# Designing a minibinder against an ERCC4 domain-containing protein

Target, from Pelosinus propionicus (possibly a single domain of the protein): MPKLTLKGVLRLEDYVIIIDTREKTTLMQEYCDTIGIPWKKKKLNYGDYGLECNGEIMKFTVEKKYGHDELATNFLPKNIERFKREFERSAGNMAVVTIGNREDIAGRNYSHGLAPKFYLAKLKQFEKSYGTEFYFVTEHTANFIVSLLFEGNKANQ

Starting binder, 70 residues: MTEEEGKKLVKMLEKIVEEEKKKPSKDKDEVLEWIKEMLRIVVMSTDVSMSVKRKIWDLLREYENLVKSS

This is the structural model for those sequences.
């Protein structure tokens, strides 16, 4: 086994992955168990996944969407104000990870009735207005989310 | 861990996976646990790109499948 000089590596015992109590899927738990990162269920004020350092919940969280249909529903007139309020609560400290391909939007490769141009425009509007980013990931979602949690909380470490 | 160190780890894991495909090793379970430890270290590193972290997870899953199938 090669020896690595691990400058800047965070201490495992200081960090816990937070899974919001409303999250029903187990993929994050399974991922964390596989690689040996501790996790626990706790209510989050925004996002579905977070990071706790030495007992303090860190600011940057990740919201997960199961596909284009779920994400697009948030942009409907009846839902959009609630979605905006979640981003406002985050003060720019929330990213969204959607399971799917960004290319599916322009190609209308999704079931939801939201027109592609409107959908794309809303993504850009939210990114600009709230300083957030929308990610689209088809595989290894838990690995991506955990990696993003550590990257997004870099300034608080 | 630097991005360069992360990329070196990717290349080493690629070699480990390729060798396991050719001939199942006696120490495969120990190697699997070592790969898990390396991924944990890498994903907690802010100096390694998301691309490298994803590649290492791919290689871990590939190695795990080889261990389970032997």
């Amino acid at each position: 086994m090669p020896k690595l000089t691990l400058k800047g590596v965070l201490r495992l015992e200081d960090y816990v992955i937070i899974i919001d109590t409303r999250e029903k899927t187990t993929l994050m738990q399974e991922y964390c168990d596989t690689i040996g990162i501790p996790w626990k269920k706790k209510k989050l004020n925004y996002g579905d996944y977070g990071l706790e350092c030495n007992g303090e919940i860190m600011k940057f969280t990740v919201e997960k969407k199961y596909g284009h249909d779920e994400l697009a529903t948030n942009f409907l007139p009846k839902n959009i104000e609630r979605f905006k309020r979640e981003f406002e609560r985050s003060a720019g400290n929330m990213a969204v990870v959607t399971i799917g391909n960004r290319e599916d939007i322009a190609g209308r490769n999704y079931s939801h009735g939201l027109a592609p141009k409107f959908y794309l425009a809303k993504l850009k509007q939210f990114e600009k207005s709230y300083g957030t980013e929308f990610y689209f990931v088809t595989e290894h979602t838990a690995n991506f989310i955990v990696s993003l949690l550590f990257e997004g909380n870099k300034a608080n470490q | 861990m630097t991005e360069e160190e992360g990329k070196k780890l990717v290349k080493m894991l690629e070699k480990i996976v390729e060798e396991e495909k050719k001939k199942p090793s006696k120490d495969k379970d120990e190697v699997l646990e070592w790969i898990k430890e390396m991924l944990r270290i890498v994903v907690m590193s802010t100096d390694v790109s998301m691309s490298v972290k994803r590649k290492i997870w791919d290689l871990l899953r590939e190695y795990e499948n080889l261990v389970k199938s032997s």

The site combined the target's N-terminal loop, including M1, P2 and L6, with a largely helical surface bearing Y31, T34, I35 and the stretch from H140 to K154. The three-helix binder initially met it mainly through helices 2 and 3. All structures and outcomes were computed, and none was measured experimentally. Each mutant carried one binder replacement and was compared with the current lead, at first the starting design.

## 1. E5->S

E5->S was predicted to weaken binding. Neither side chain at this helix 1 position held a steady target contact. Binder M38 gained packing on target L4 while binder M1 left target L6, an exchange that did not clearly explain the result.

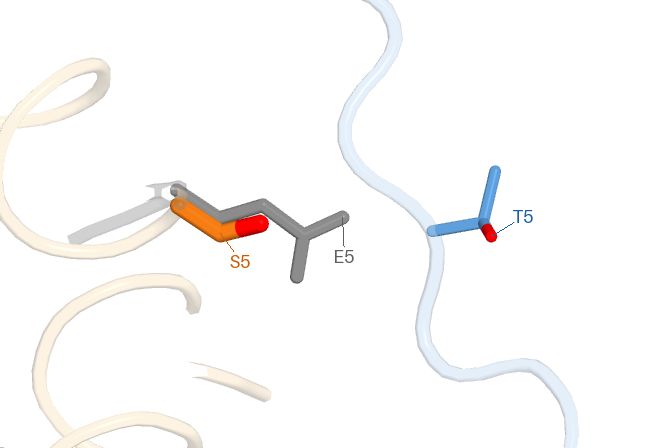
E5->S near target T5, with the old side chain gray, the new one orange and target residues blue. The close-ups each come from a single predicted structure, whose polar contacts are dashed; the text follows the consensus of the predictions, so the two can differ.

## 2. K53->H

K53->H was predicted to be severely damaging. The helix 3 lysine had only grazed target N143 and S147, yet with histidine the binder could not be placed reliably. A short, mostly neutral ring may have lacked the reach or charge needed here.

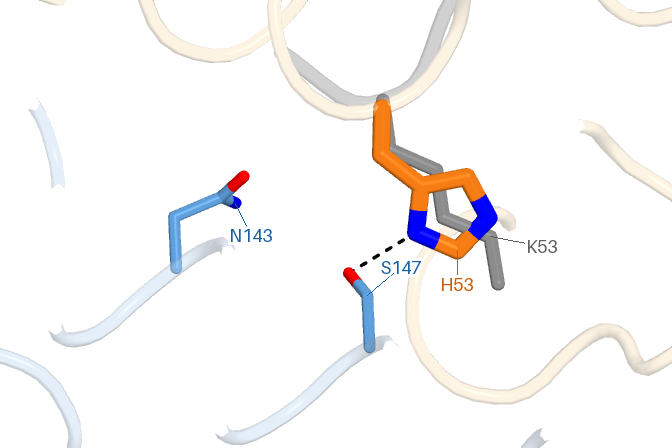
K53->H beside target N143 and S147.

## 3. R54->Y

R54->Y was computed to be neutral and was not kept. In helix 3, arginine had rested on target H140, and tyrosine reached F144 as well. Binder K53 gained contacts, but losses at binder M50, W57 and R61 may have offset these additions.

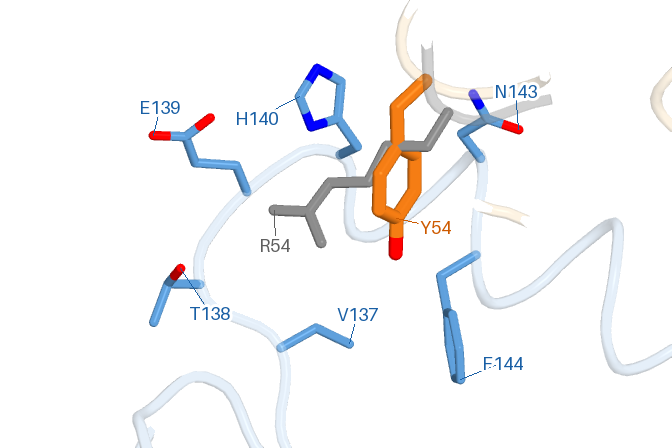
R54->Y near target H140, N143 and F144.

## 4. L39->F

L39->F was computed to be highly unfavorable. Leucine in helix 2 had packed against target I35, whereas the mutant gave no dependable model of the complex. The rigid ring was perhaps too bulky for this space.

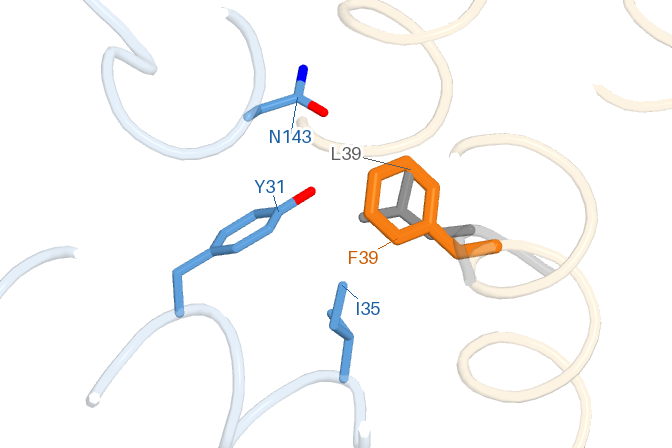
L39->F beside target Y31, I35 and N143.

## 5. V42->A

V42->A was predicted to strengthen binding, and this mutant became the current lead. Neither residue in helix 2 touched the target consistently, but binder E5, K8 and K53 gained packing on target L6, L4 and S147, respectively. The smaller side chain may have let the helices settle differently.

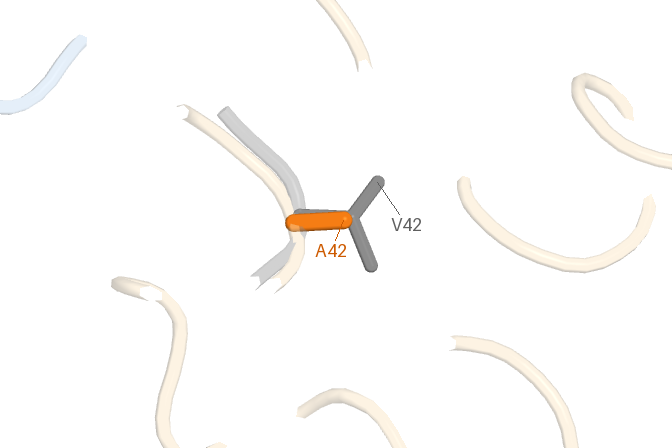
V42->A, with no target residue close enough to be drawn.

## 6. V48->A

V48->A was predicted to be tolerated, but was not carried forward. The loop valine had brushed target E151, and alanine made no lasting contact. Packing by binder K8 and K53 disappeared at little apparent cost, as did the current lead's salt bridge from K53 to target E151.

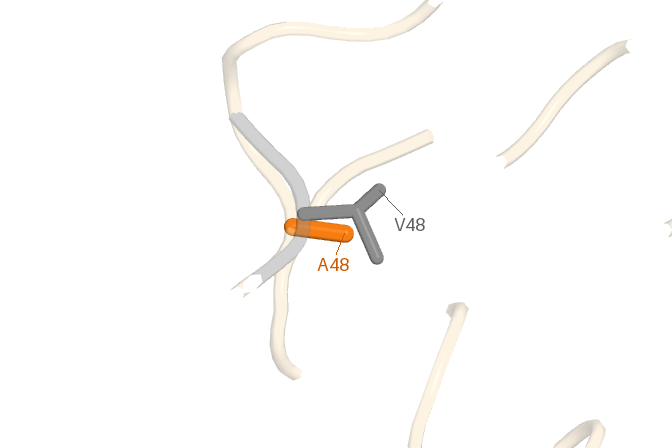
V48->A, with no target residue near enough to appear.

## 7. E5->R

E5->R was computed to be unfavorable. Glutamate now lay against target L6, whereas arginine found no steady partner, and binder K8 and M12 lost target L4. The longer, oppositely charged side chain may have unsettled helix 1 against the target's loop.

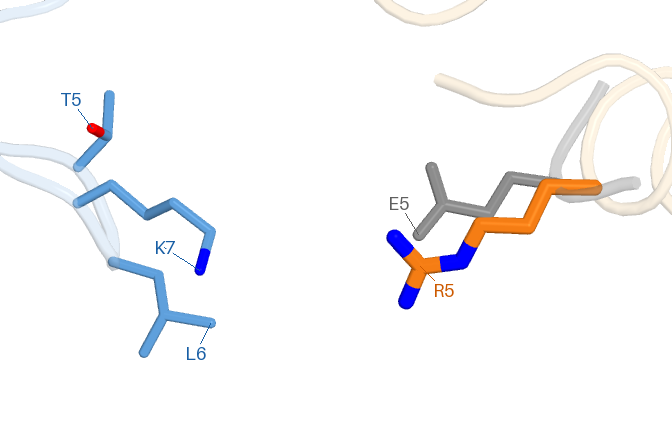
E5->R near target T5, L6 and K7.

## 8. W57->T

W57->T was predicted to weaken binding greatly. The helix 3 tryptophan had spanned target Y31, T34, I35, H140 and N143, and without it no reliable bound arrangement emerged. Threonine was probably far too small to cover that surface.

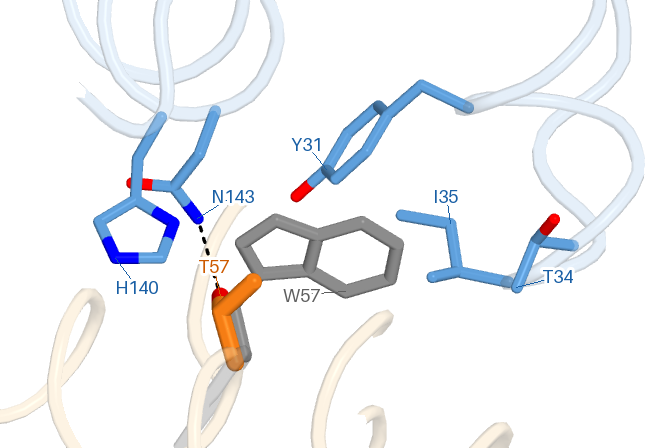
W57->T among target Y31, T34, I35, H140 and N143.

## 9. K53->L

K53->L was predicted to be very damaging. Lysine had packed on target S147 and paired with E151, while leucine only skimmed N143 and S147. Binder T46 gained target F150, but binder K8 and I41 lost contacts with the N-terminal loop. A hydrocarbon side chain seemed poorly matched to this polar patch.

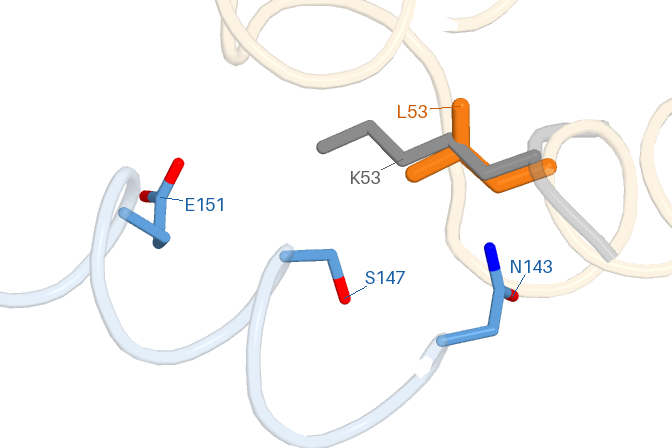
K53->L beside target N143, S147 and E151.

## 10. E5->I

E5->I was predicted to weaken binding. Isoleucine packed on target L4 instead of L6, while binder K8 and M12 lost target L4 and binder I16 lost target P2. The new hydrophobic contact apparently did not repay these losses along helix 1.

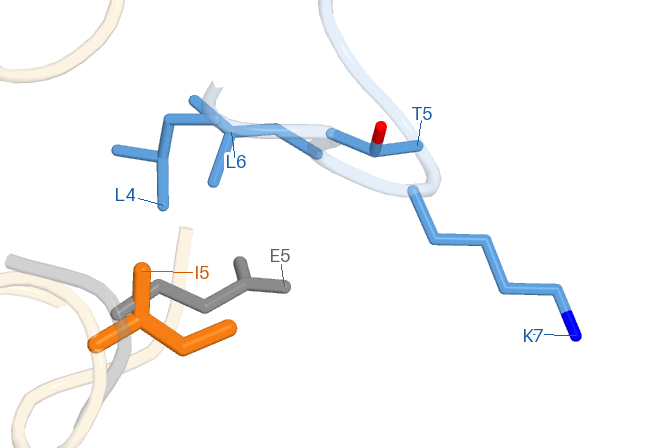
E5->I near target L4, T5, L6 and K7.

## 11. E30->K

E30->K was computed to be unfavorable. Lysine in helix 2 packed against target M1, which glutamate had scarcely reached, but binder K53 lost its salt bridge to target E151. That loss had been tolerated in mutant 6, so the contacts explained this result poorly.

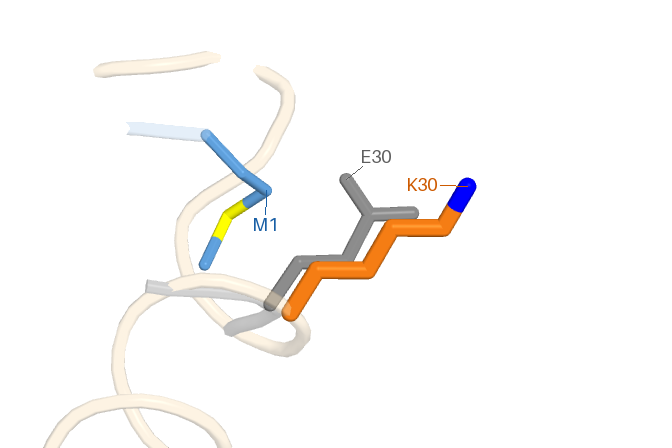
E30->K beside target M1.

## 12. R54->F

R54->F was predicted to be strongly advantageous and joined A42 in the current lead. Arginine had packed only on target H140, whereas phenylalanine covered H140, N143 and F144. Binder K53 gained a backbone hydrogen bond to target N143, although binder M50 lost target L148 and binder W57 lost target N143. A nonpolar ring probably suited the neighboring target rings.

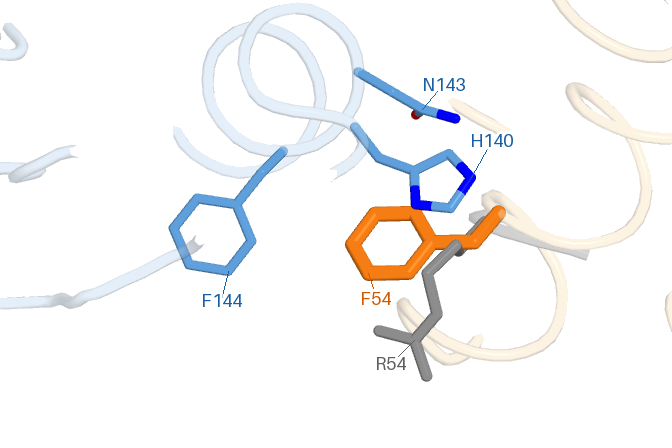
R54->F beside target H140, N143 and F144.

## 13. W57->Y

W57->Y was predicted to be damaging. Tyrosine retained target Y31, I35 and H140 but lost T34, and the salt bridge from binder K53 disappeared. The smaller ring seemed to do part of tryptophan's job, consistent with a milder setback than threonine's.

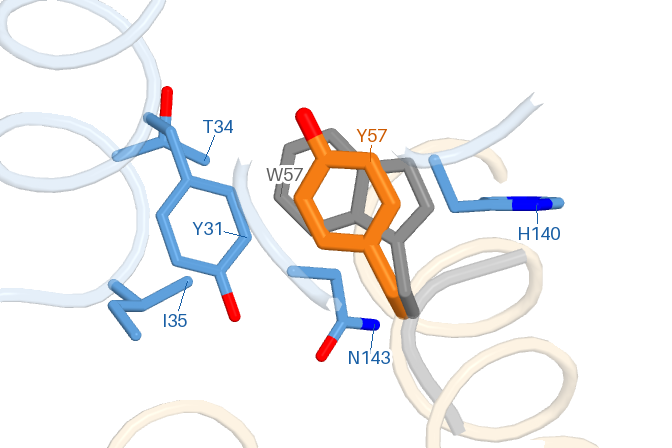
W57->Y among target Y31, T34, I35, H140 and N143.

## 14. K53->L

K53->L, now alongside binder F54, was again predicted to weaken binding sharply. The backbone hydrogen bond to target N143 survived, but lysine's packing on target S147 and its bridge to E151 did not. Binder V43, T46 and D47 gained contacts while M12 and E30 lost some. The repeated result pointed to the lysine side chain itself.

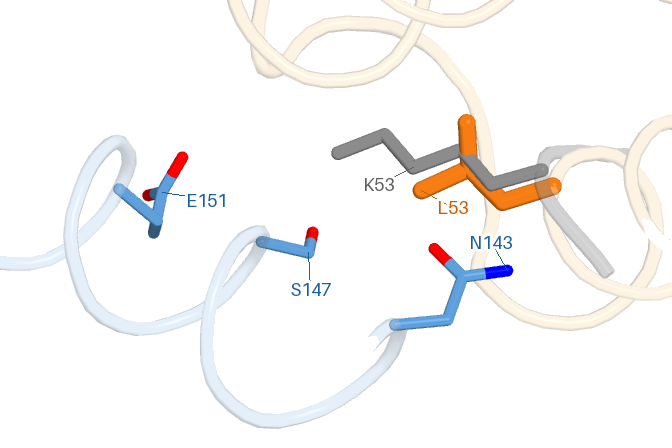
K53->L near target N143, S147 and E151.

## 15. F54->Y

F54->Y was computed to be unfavorable. Tyrosine kept target H140 and N143 but lost F144. Among other shifts, binder K53 traded its salt bridge for a hydrogen bond to target S147, and binder D58 stopped packing on target H140. The hydroxyl may have been awkward to accommodate, which would also fit tyrosine's lack of benefit in mutant 3.

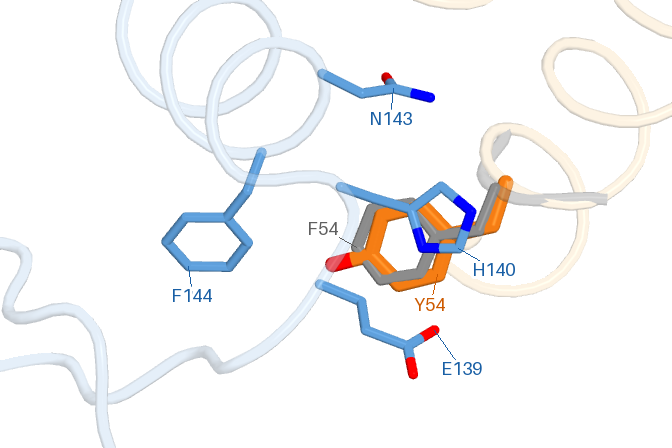
F54->Y near target E139, H140, N143 and F144.

## 16. I16->Y

I16->Y was predicted to leave binding about unchanged and was set aside. Isoleucine in helix 1 had rested on target P2, while tyrosine merely grazed target M1. Binder E5 and K8 lost packing and K53 lost its salt bridge, so the contacts did not explain this tolerance.

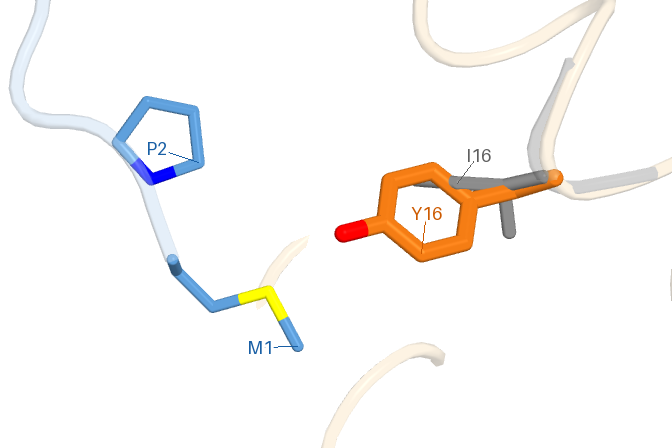
I16->Y beside target M1 and P2.

## 17. E64->N

E64->N was computed to be neutral, leaving the current lead in place. The helix 3 glutamate had only marginal contact with target T34, and asparagine had no steady partner, as might be expected at an interface's edge. Packing on target N143 passed from binder F54 to W57.

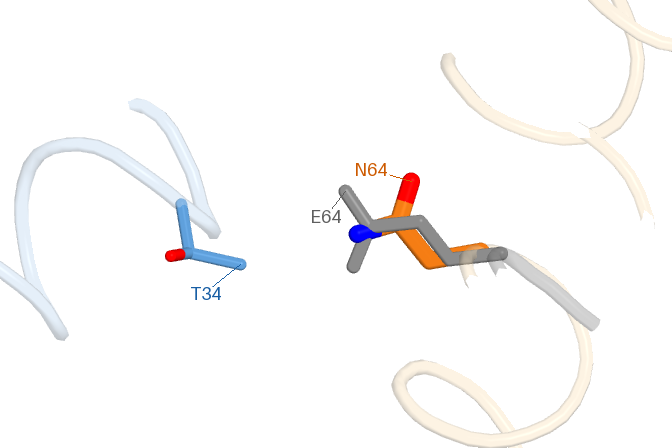
E64->N near target T34.

## 18. M1->V

M1->V, at the binder's N-terminus, was predicted to be tolerated but was not adopted. Valine kept target L6 and added K7. Binder L9 moved from target L4 to L6, binder M38 reached target T5, and binder E5 lost target L6, suggesting a roughly even exchange.

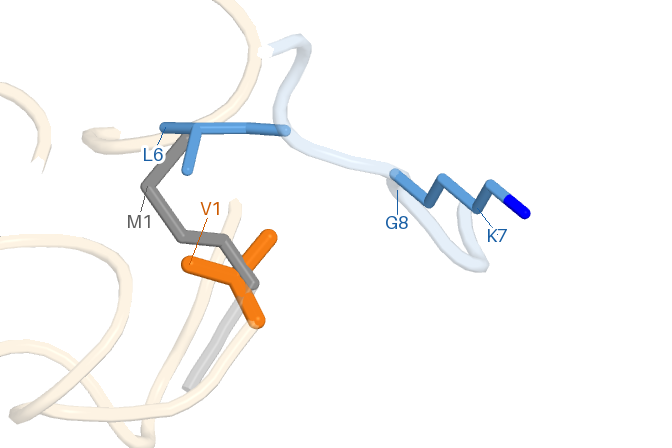
Binder M1->V near target L6, K7 and G8.

## 19. L39->M

L39->M was predicted to strengthen binding and was kept. Methionine packed on target I35 as leucine had, and binder V43 gained target S147. A flexible, unbranched chain may have fitted where phenylalanine's ring could not.

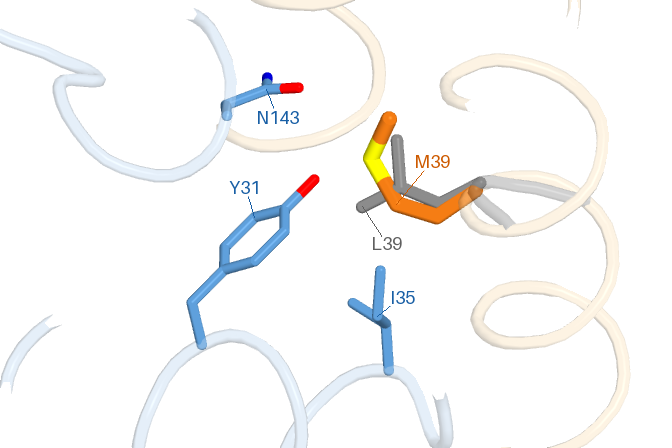
L39->M beside target Y31, I35 and N143.

## The final design

The best design combined V42->A, R54->F and L39->M. It was predicted to bind far better than the start, with a confidently modelled interface.

Final sequence: MTEEEGKKLVKMLEKIVEEEKKKPSKDKDEVLEWIKEMMRIAVMSTDVSMSVKFKIWDLLREYENLVKSS

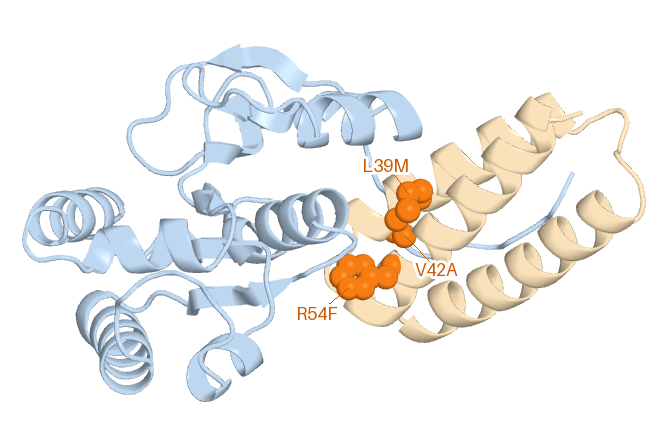
The final complex, with the target pale blue, the binder pale orange and the replaced side chains M39, A42 and F54 as orange spheres.

## What this target wanted from a binder

On binder helix 3, the predictions favored tryptophan at 57 across target Y31, T34, I35 and H140, and phenylalanine at 54 against target H140, N143 and F144. They also favored lysine at 53 beside target S147 and E151, although its salt bridge alone did not account for that preference.

On binder helix 2, they favored flexible methionine at 39 against target I35 and small alanine at 42, which appeared to act indirectly. On helix 1, glutamate at 5 outperformed serine, arginine and isoleucine. Binder R40, M44 and M50 also lined the interface, but were never varied.

The predictions argued most strongly against histidine or leucine at binder position 53, threonine at 57 and phenylalanine at 39. They also disfavored lysine at 30 and tyrosine in place of F54 or W57. The replacements tried at 1, 16, 48 and 64 made little computed difference.